# Tuning a minibinder against a DUF497 protein

The target is a DUF497-containing protein, or possibly one domain of it: MGILGVRYFMPIEFDAVKNAINVAKHGVDFKVVDAFEWDTAVVVEDTRREYGETRLIALGYIGDRLHVLAFTIRDGNIRPISLRKANSREIRRYAEA

The starting design is a 63-residue minibinder: MYEKLSREERRNVAMYAAVKFVMFKIKGNDEEAVKFFKENGLEELLELFEKRYDIFKEIFYER

In silico complex, binder last:
Amino acid sequence: MGILGVRYFMPIEFDAVKNAINVAKHGVDFKVVDAFEWDTAVVVEDTRREYGETRLIALGYIGDRLHVLAFTIRDGNIRPISLRKANSREIRRYAEA
Amino acid sequence: MYEKLSREERRNVAMYAAVKFVMFKIKGNDEEAVKFFKENGLEELLELFEKRYDIFKEIFYER
């Protein structure tokens, strides 16, 4: 078996203030990222702005609802920036794949 | 291989693999990506990530 020579678990780490902002804005707690279904997700780079760090966007399921997770990687950890339910356009595009 | 892992292990491996995939795409290291995924028994994940990446990258980039 091809065992990864690197840890294949990336802890999820977030700032409580950013989480509170996300809950206020989107009604979604960053804690639910632990249930994000990565094997069926789409992950792309977010190049809409120059952030000074690599930012990524994932479209994937949490439970039976599609979500959009913006995040970065730091020190081997996933750091959520925002998390929201996907809108109808995003759901239709995902369903067409 | 990947399919022999527990459900929790598969979720963790898929998380790591998705991040590695997009990092390889950002760097333009497609041959290195194939090598990495093959060496770790993750060829099926790579095929899924490649297919979805091409279809969905436009959702978030309008220009």

The site on the target includes a largely nonpolar patch around Met10, Trp38 and Ile78, a strand carrying Val42 to Glu45 with its flanking loops, and a helix bearing Glu90, Arg93 and Tyr94. The binder's first helix covers the patch, its second touches the target's N-terminal segment, and its third lies against the strand and helix.

All structures and binding outcomes here are computed predictions, and none has been measured experimentally. Each round mutates the current lead, meaning the best binder so far.

1. M15Q replaces a first-helix methionine that rests against target Phe9, Met10, Trp38 and Ile78. The mutation is predicted to be neutral, and the starting design remains the current lead. Glutamine keeps the contacts with target Trp38 and Ile78, which suggests that a polar side chain of similar length can do much of methionine's work here.

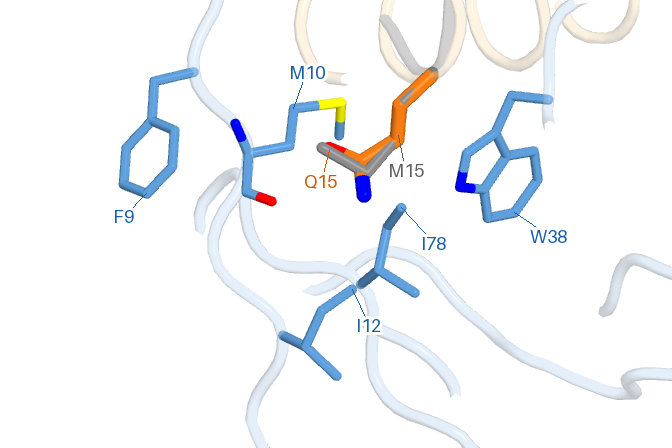
M15Q is shown with the old side chain in gray, the new one in orange, and target Phe9, Met10, Ile12, Trp38 and Ile78 in blue. These views use one predicted model apiece and draw its polar contacts as dashes; some don't hold up in repeat predictions, and the text doesn't count them.

2. V22A+M23Q+Y61S alters the first helix and the tail. Binder Val22 contacts target Val43, Val44 and Leu56, and binder Met23 grazes target Thr54. Binder Tyr61 meets target Thr47 and Arg48 and hydrogen-bonds to the Glu45 backbone. The predicted effect is neutral, so the set is dropped. Alanine retains only target Val43 and serine loses the bond, though new packing by binder Val19 and Arg52 may compensate.

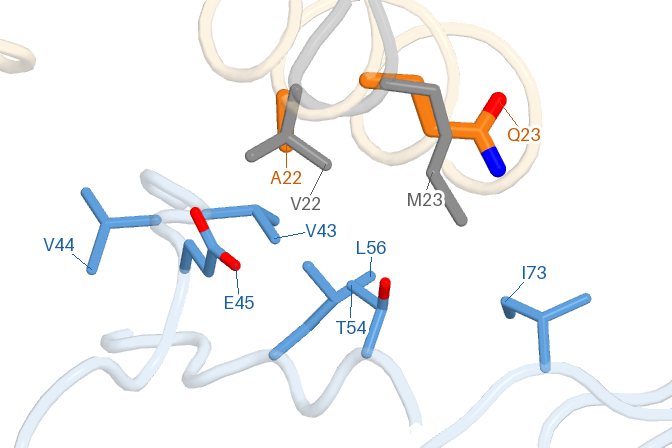
V22A and M23Q appear with target Val43, Val44, Thr54, Leu56 and Ile73.

3. In M1E+Y2F+K35R, binder Met1 and Tyr2 only brush target Met1 and Asp39, respectively, while binder Lys35 has no steady partner. This combination is predicted to be neutral and is not kept. None of the replacements holds a target contact, so these positions probably contribute little.

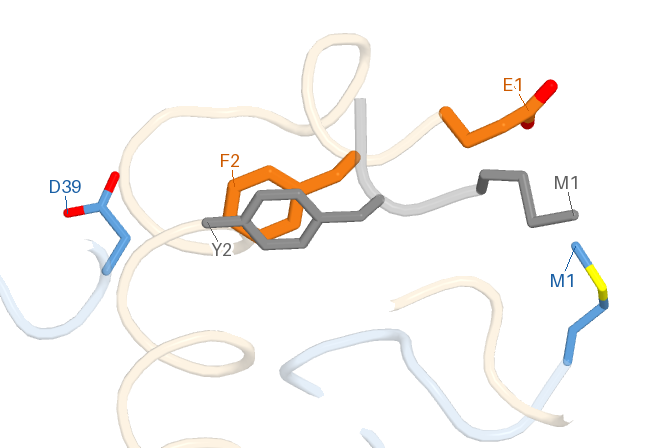
Y2F and M1E are drawn with target Met1 and Asp39.

4. N12I+R52P+E58Q changes binder Asn12, which touches target Phe9, and two third-helix residues. Of these, Arg52 contacts target Thr40 and Val42 and bonds to the Asp39 backbone, whereas Glu58 makes no lasting contact. The set is predicted to be deleterious and is discarded. Isoleucine shifts to target Tyr8, and proline keeps only Val42. Lacking an amide hydrogen, proline may disturb the helix, although its effect is not isolated.

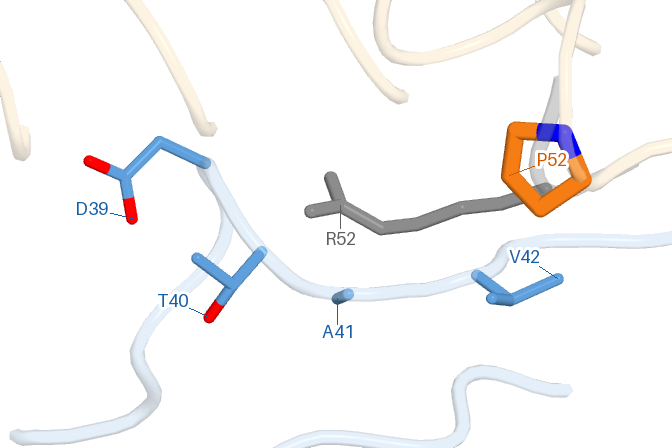
R52P is shown beside target Asp39, Thr40, Ala41 and Val42.

5. N12K+M15Q+F60Y revisits binder Asn12 and Met15 at the nonpolar patch and changes Phe60, which sits at the end of the third helix against target Val44, Ile57 and Val68. Predicted to be beneficial, the trio becomes the current lead. Binder Tyr60 hydrogen-bonds to target Glu90, binder Gln15 bonds to target Trp38 and the Met10 backbone, and binder Lys12 meets target Tyr8. The added hydrogen bonds plausibly help, but M15Q alone is neutral in round 1, and no single mutation can take the credit.

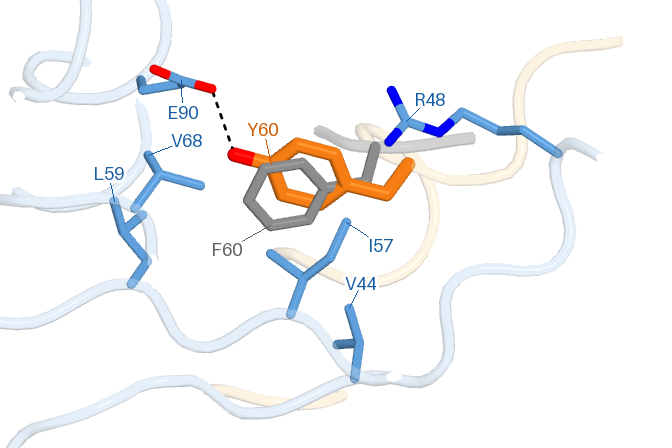
F60Y appears among target Val44, Ile57, Val68 and Glu90.

6. Y61S shortens a tail residue that now leans on target Thr47. This single mutation is predicted to be beneficial and is carried forward. Serine only skims target Thr47 and Arg48, but neighboring binder Tyr60 gains a backbone-to-backbone hydrogen bond with target Thr47. Removing the ring may let the main chains pair. Context seems to matter, since the same mutation belongs to a neutral set in round 2.

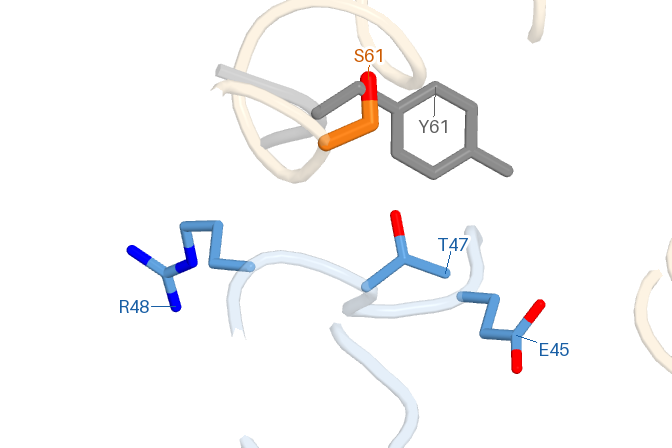
Y61S is drawn with target Glu45, Thr47 and Arg48.

7. L48D+Y60F+S61Y puts an acid at binder Leu48, a third-helix residue that grazes target Asp39. It also reverts binder Tyr60, bonded to target Glu90 and Thr47, and the lightly engaged Ser61. Together the mutations are predicted to be neutral, and the current lead stands. Phenylalanine loses both bonds, while binder Tyr61 bonds to the backbone of target Glu45 and Thr47, so losses and gains may cancel.

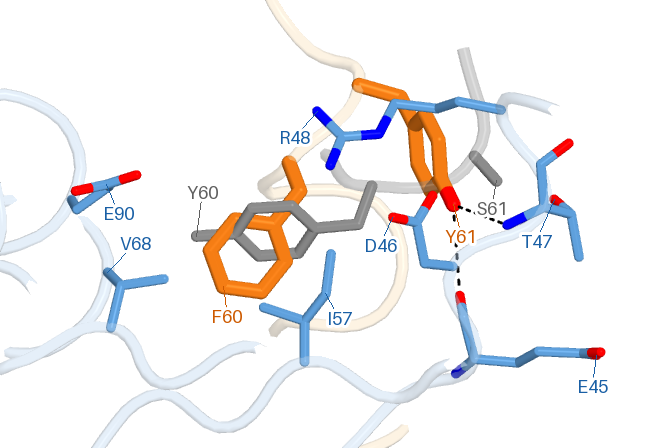
Y60F and S61Y are shown with target Glu45, Thr47, Arg48, Ile57, Val68 and Glu90.

8. N40F+R52F+E62K spans three regions of the binder. Asn40, in the second helix, brushes the target's N-terminal segment, Arg52 lies against target Val42, Tyr94 and Ala97, and the tail's Glu62 just reaches target Arg48. The result is predicted to be beneficial, and all three mutations are retained. Binder Phe52 keeps arginine's partners and adds target Ala41, while binder Phe40 and Lys62 contact target Ile3 and Arg48, respectively. Binder Leu48 also settles onto target Thr40. A ring probably suits the nonpolar surroundings of position 52 better than a charge, though the other mutations may contribute.

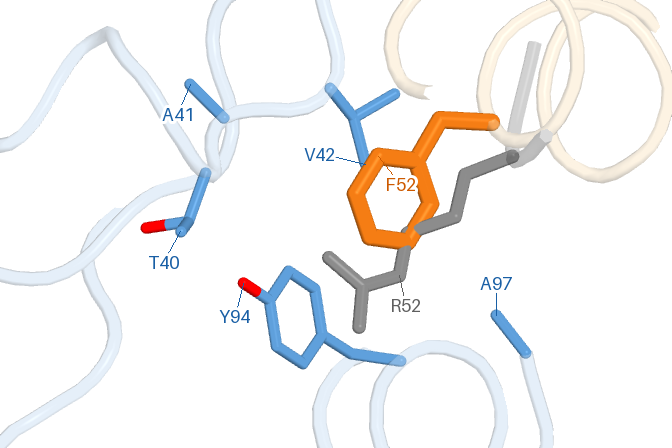
R52F appears with target Thr40, Ala41, Val42, Tyr94 and Ala97.

9. Y53V replaces a third-helix tyrosine that rests on target Val44. The mutation is predicted to be deleterious, so tyrosine stays. Valine scarcely reaches target Val43 and Val44, and binder Gln15 and Ala18 lose interactions with target Trp38. The short, branched side chain probably fills this space poorly, with effects that spread to the first helix.

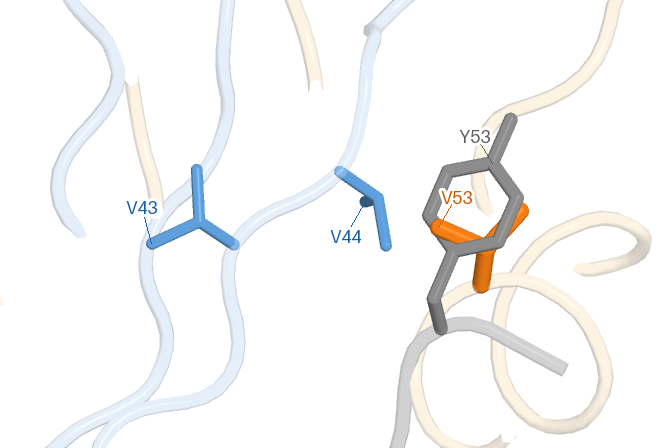
Y53V is shown opposite target Val43 and Val44.

10. Y16V+M23Q+F52R removes two rings and changes the uncontacted binder Met23. Binder Tyr16 covers target Arg7, Tyr8 and Met10, and binder Phe52 covers target Ala41, Val42, Tyr94 and Ala97. With a deleterious prediction, the set is rejected. Arginine bonds to the target Thr40 backbone but leaves Tyr94 and Ala97. Valine contacts target Leu4, Tyr8 and Phe9 but not Met10. Losing either ring could account for the decline.

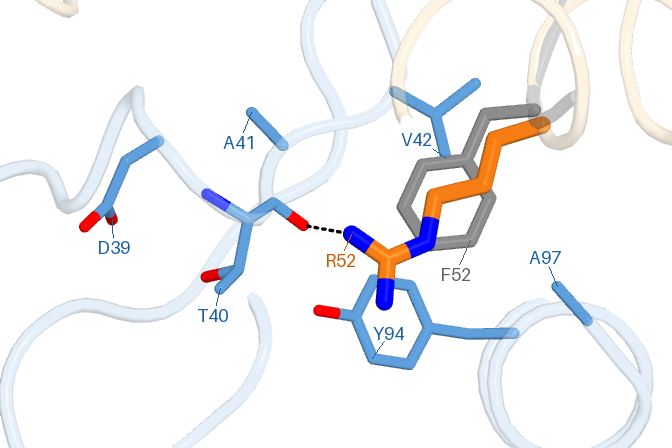
F52R is drawn with target Thr40, Ala41, Val42, Tyr94 and Ala97.

11. K4S+F49Y+I55A changes binder Lys4, which has no steady partner, and two third-helix residues: Phe49, lightly touching target Trp38 and Ala41, and Ile55, lying on target Arg93 and Ala97. The combination is predicted to be beneficial and becomes the current lead. Binder Tyr49 hydrogen-bonds to the target Trp38 backbone, and the backbone of binder Ala55 bonds to target Arg93. Serine stays off the interface. The added hydroxyl is a plausible contributor, but it is not tested alone.

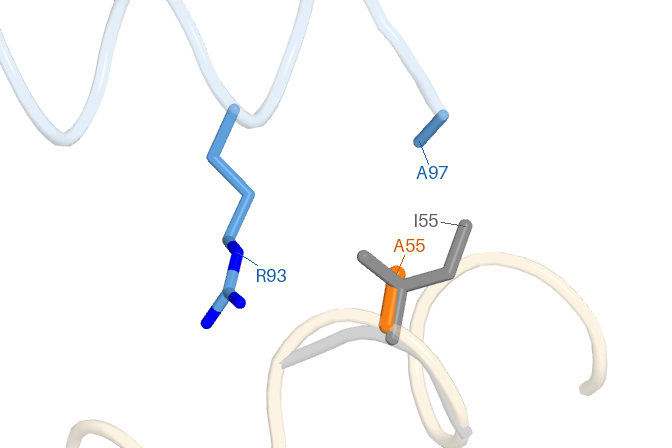
I55A appears beside target Arg93 and Ala97.

12. K12L+V13M+Y60F targets binder Lys12, which brushes target Tyr8 and Phe9, its unengaged neighbor Val13, and binder Tyr60, which bonds to target Glu90. These mutations are predicted to be deleterious and are left behind. Leucine and methionine add packing on the target's N-terminal segment, and phenylalanine preserves the ring contacts and backbone pairing. The Glu90 bond disappears, however, as does binder Leu48's contact with target Thr40, and these losses may outweigh the gains.

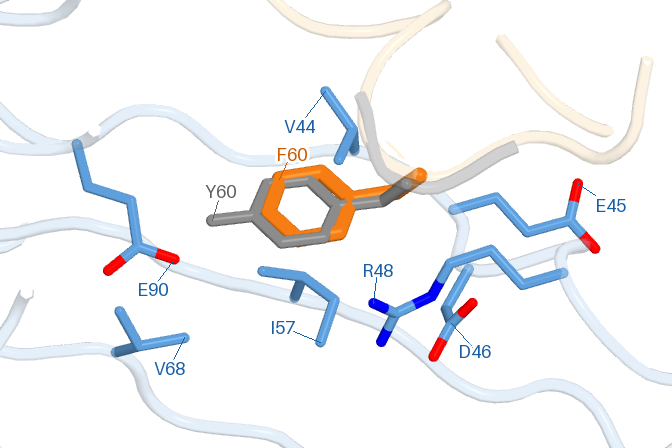
Y60F is shown with target Val44, Arg48, Ile57 and Glu90.

13. R7K+L48K+K62E alters binder Arg7, which lacks a stable contact, Leu48, which rests on target Thr40, and Lys62, which touches target Arg48 and forms a salt bridge with Glu50. The predicted effect is deleterious, leaving the current lead unchanged. Binder Lys48 and Glu62 make only glancing contacts. Reversing the charge removes the salt bridge and may repel target Glu50, and the lost leucine packing could also matter.

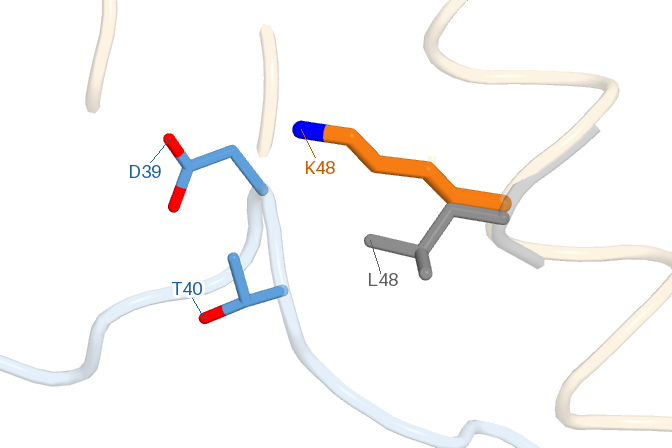
L48K is drawn next to target Asp39 and Thr40.

14. L5F+L48K+A55I involves binder Leu5, faintly touching target Leu4, binder Leu48 on target Thr40, and binder Ala55, whose backbone bonds to target Arg93. The set is predicted to be deleterious and is not adopted. Phenylalanine contacts target Ile3 and isoleucine adds packing while keeping the bond, but lysine loses target Thr40. Two declines now share L48K, hinting that leucine is useful here. The neutral set containing L48D in round 7 predates leucine's contact with Thr40.

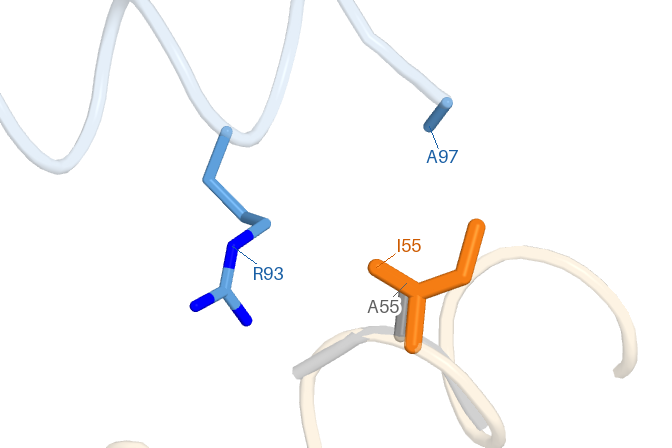
A55I appears with target Arg93 and Ala97.

15. M1L+A18Y+Y53W changes the binder's free first residue and enlarges two others, Ala18 against target Trp38 and Tyr53 against target Val44. The outcome is predicted to be strongly deleterious, and the current lead is kept. Tryptophan still touches target Val44, while binder Tyr18 reaches target Ala41, Val42 and Val43 and bonds to the Ala41 backbone. Binder Gln15, Val22 and Leu45 each lose an interaction, suggesting that the bulk wedges the surfaces apart.

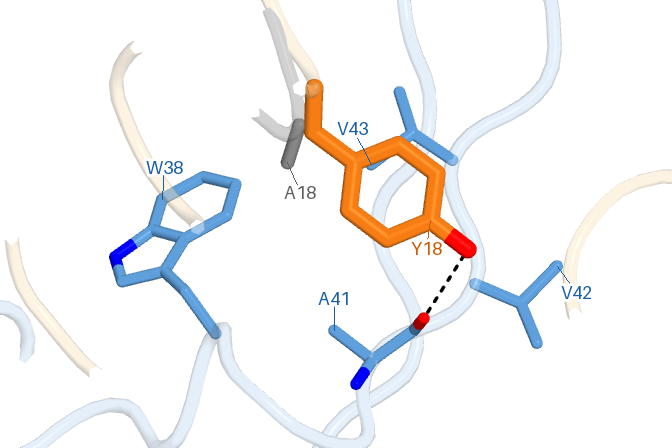
A18Y is shown with target Trp38, Ala41, Val42 and Val43.

16. R11Y+Q15Y+L48A replaces binder Arg11, which skims the target around Asp34 and Trp38, Gln15, which bonds to target Met10 and Trp38, and Leu48, which meets target Thr40. Predicted to be strongly deleterious, the set is discarded. Both tyrosines pack and form hydrogen bonds, although position 15 loses its bond to target Trp38 and alanine makes no steady contact. Crowding is possible, but the contacts alone do not explain so large a decline.

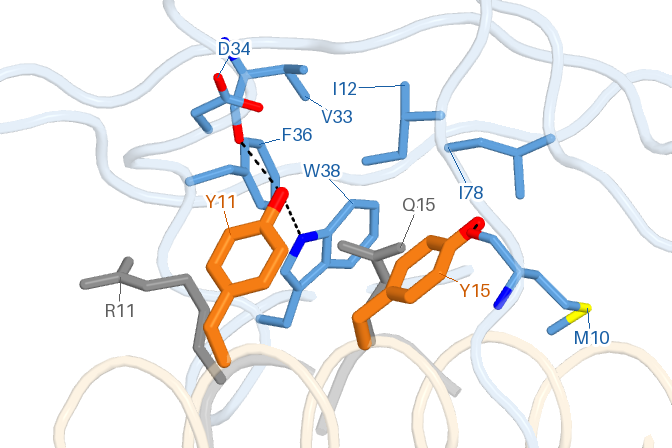
Q15Y and R11Y appear with target Met10, Ile12, Val33, Asp34, Phe36, Trp38 and Ile78.

17. R7Y+M23V+K62N changes the unengaged binder Arg7, along with Met23, which grazes target Leu56, and Lys62, which pairs with target Glu50. The combination is predicted to be neutral and is not carried forward. Tyrosine and valine find no steady partners, and asparagine keeps the contact with target Arg48 without the salt bridge. That bridge therefore seems dispensable.

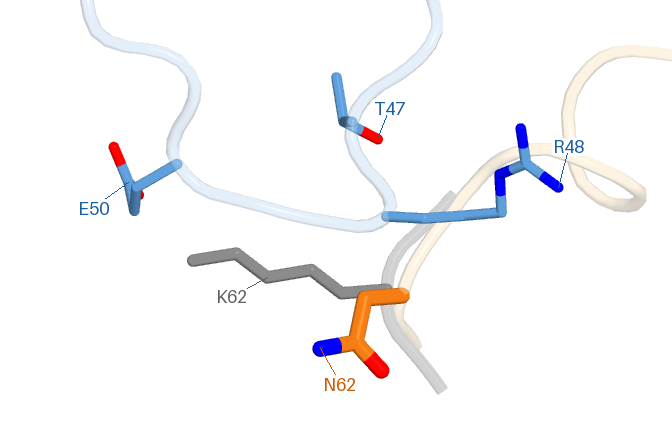
K62N is drawn with target Thr47, Arg48 and Glu50.

The best design overall comes from round 11 and is predicted to be far better than the start. It carries K4S+N12K+M15Q+N40F+F49Y+R52F+I55A+F60Y+Y61S+E62K.

Its sequence is: MYESLSREERRKVAQYAAVKFVMFKIKGNDEEAVKFFKEFGLEELLELYEKFYDAFKEIYSKR

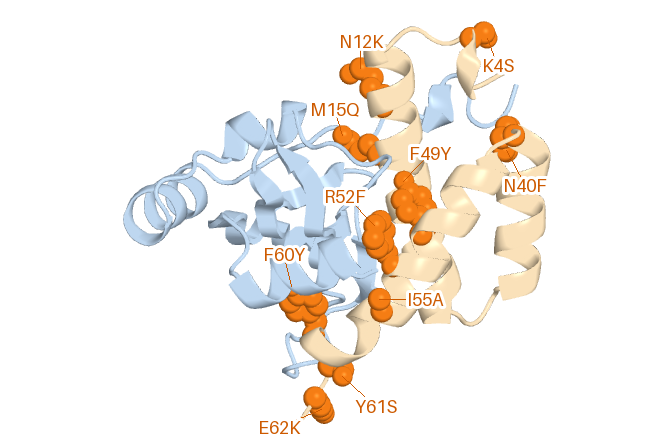
The final complex shows the target in pale blue and the binder in pale orange, with side chains that differ from the start as orange spheres.

Against this target, the predictions favor two closely fitted helices that combine nonpolar packing with well-placed hydrogen bonds. In the binder's first helix, this means small Ala14 and Ala18 against target Trp38, Gln15 bonding to target Met10 and Trp38, and Tyr16, Val19 and Val22 covering the adjacent nonpolar surface.

In the binder's third helix, they favor aromatic rings at 52, 53 and 56, over target Val42, Val44 and Tyr94, and leucine at 48. Tyrosines at 49 and 60 supply bonds to the target Trp38 backbone and Glu90, respectively. In the tail, a small residue at 61 appears to help backbone pairing, and either lysine or asparagine seems acceptable at 62.

The predictions disfavor shrinking binder Tyr53 to valine. Less certainly, because these mutations come in groups, they disfavor proline at 52, lysine at 48, a return to glutamate at 62, and bulky rings at 11, 15 or 18, even where those rings add contacts.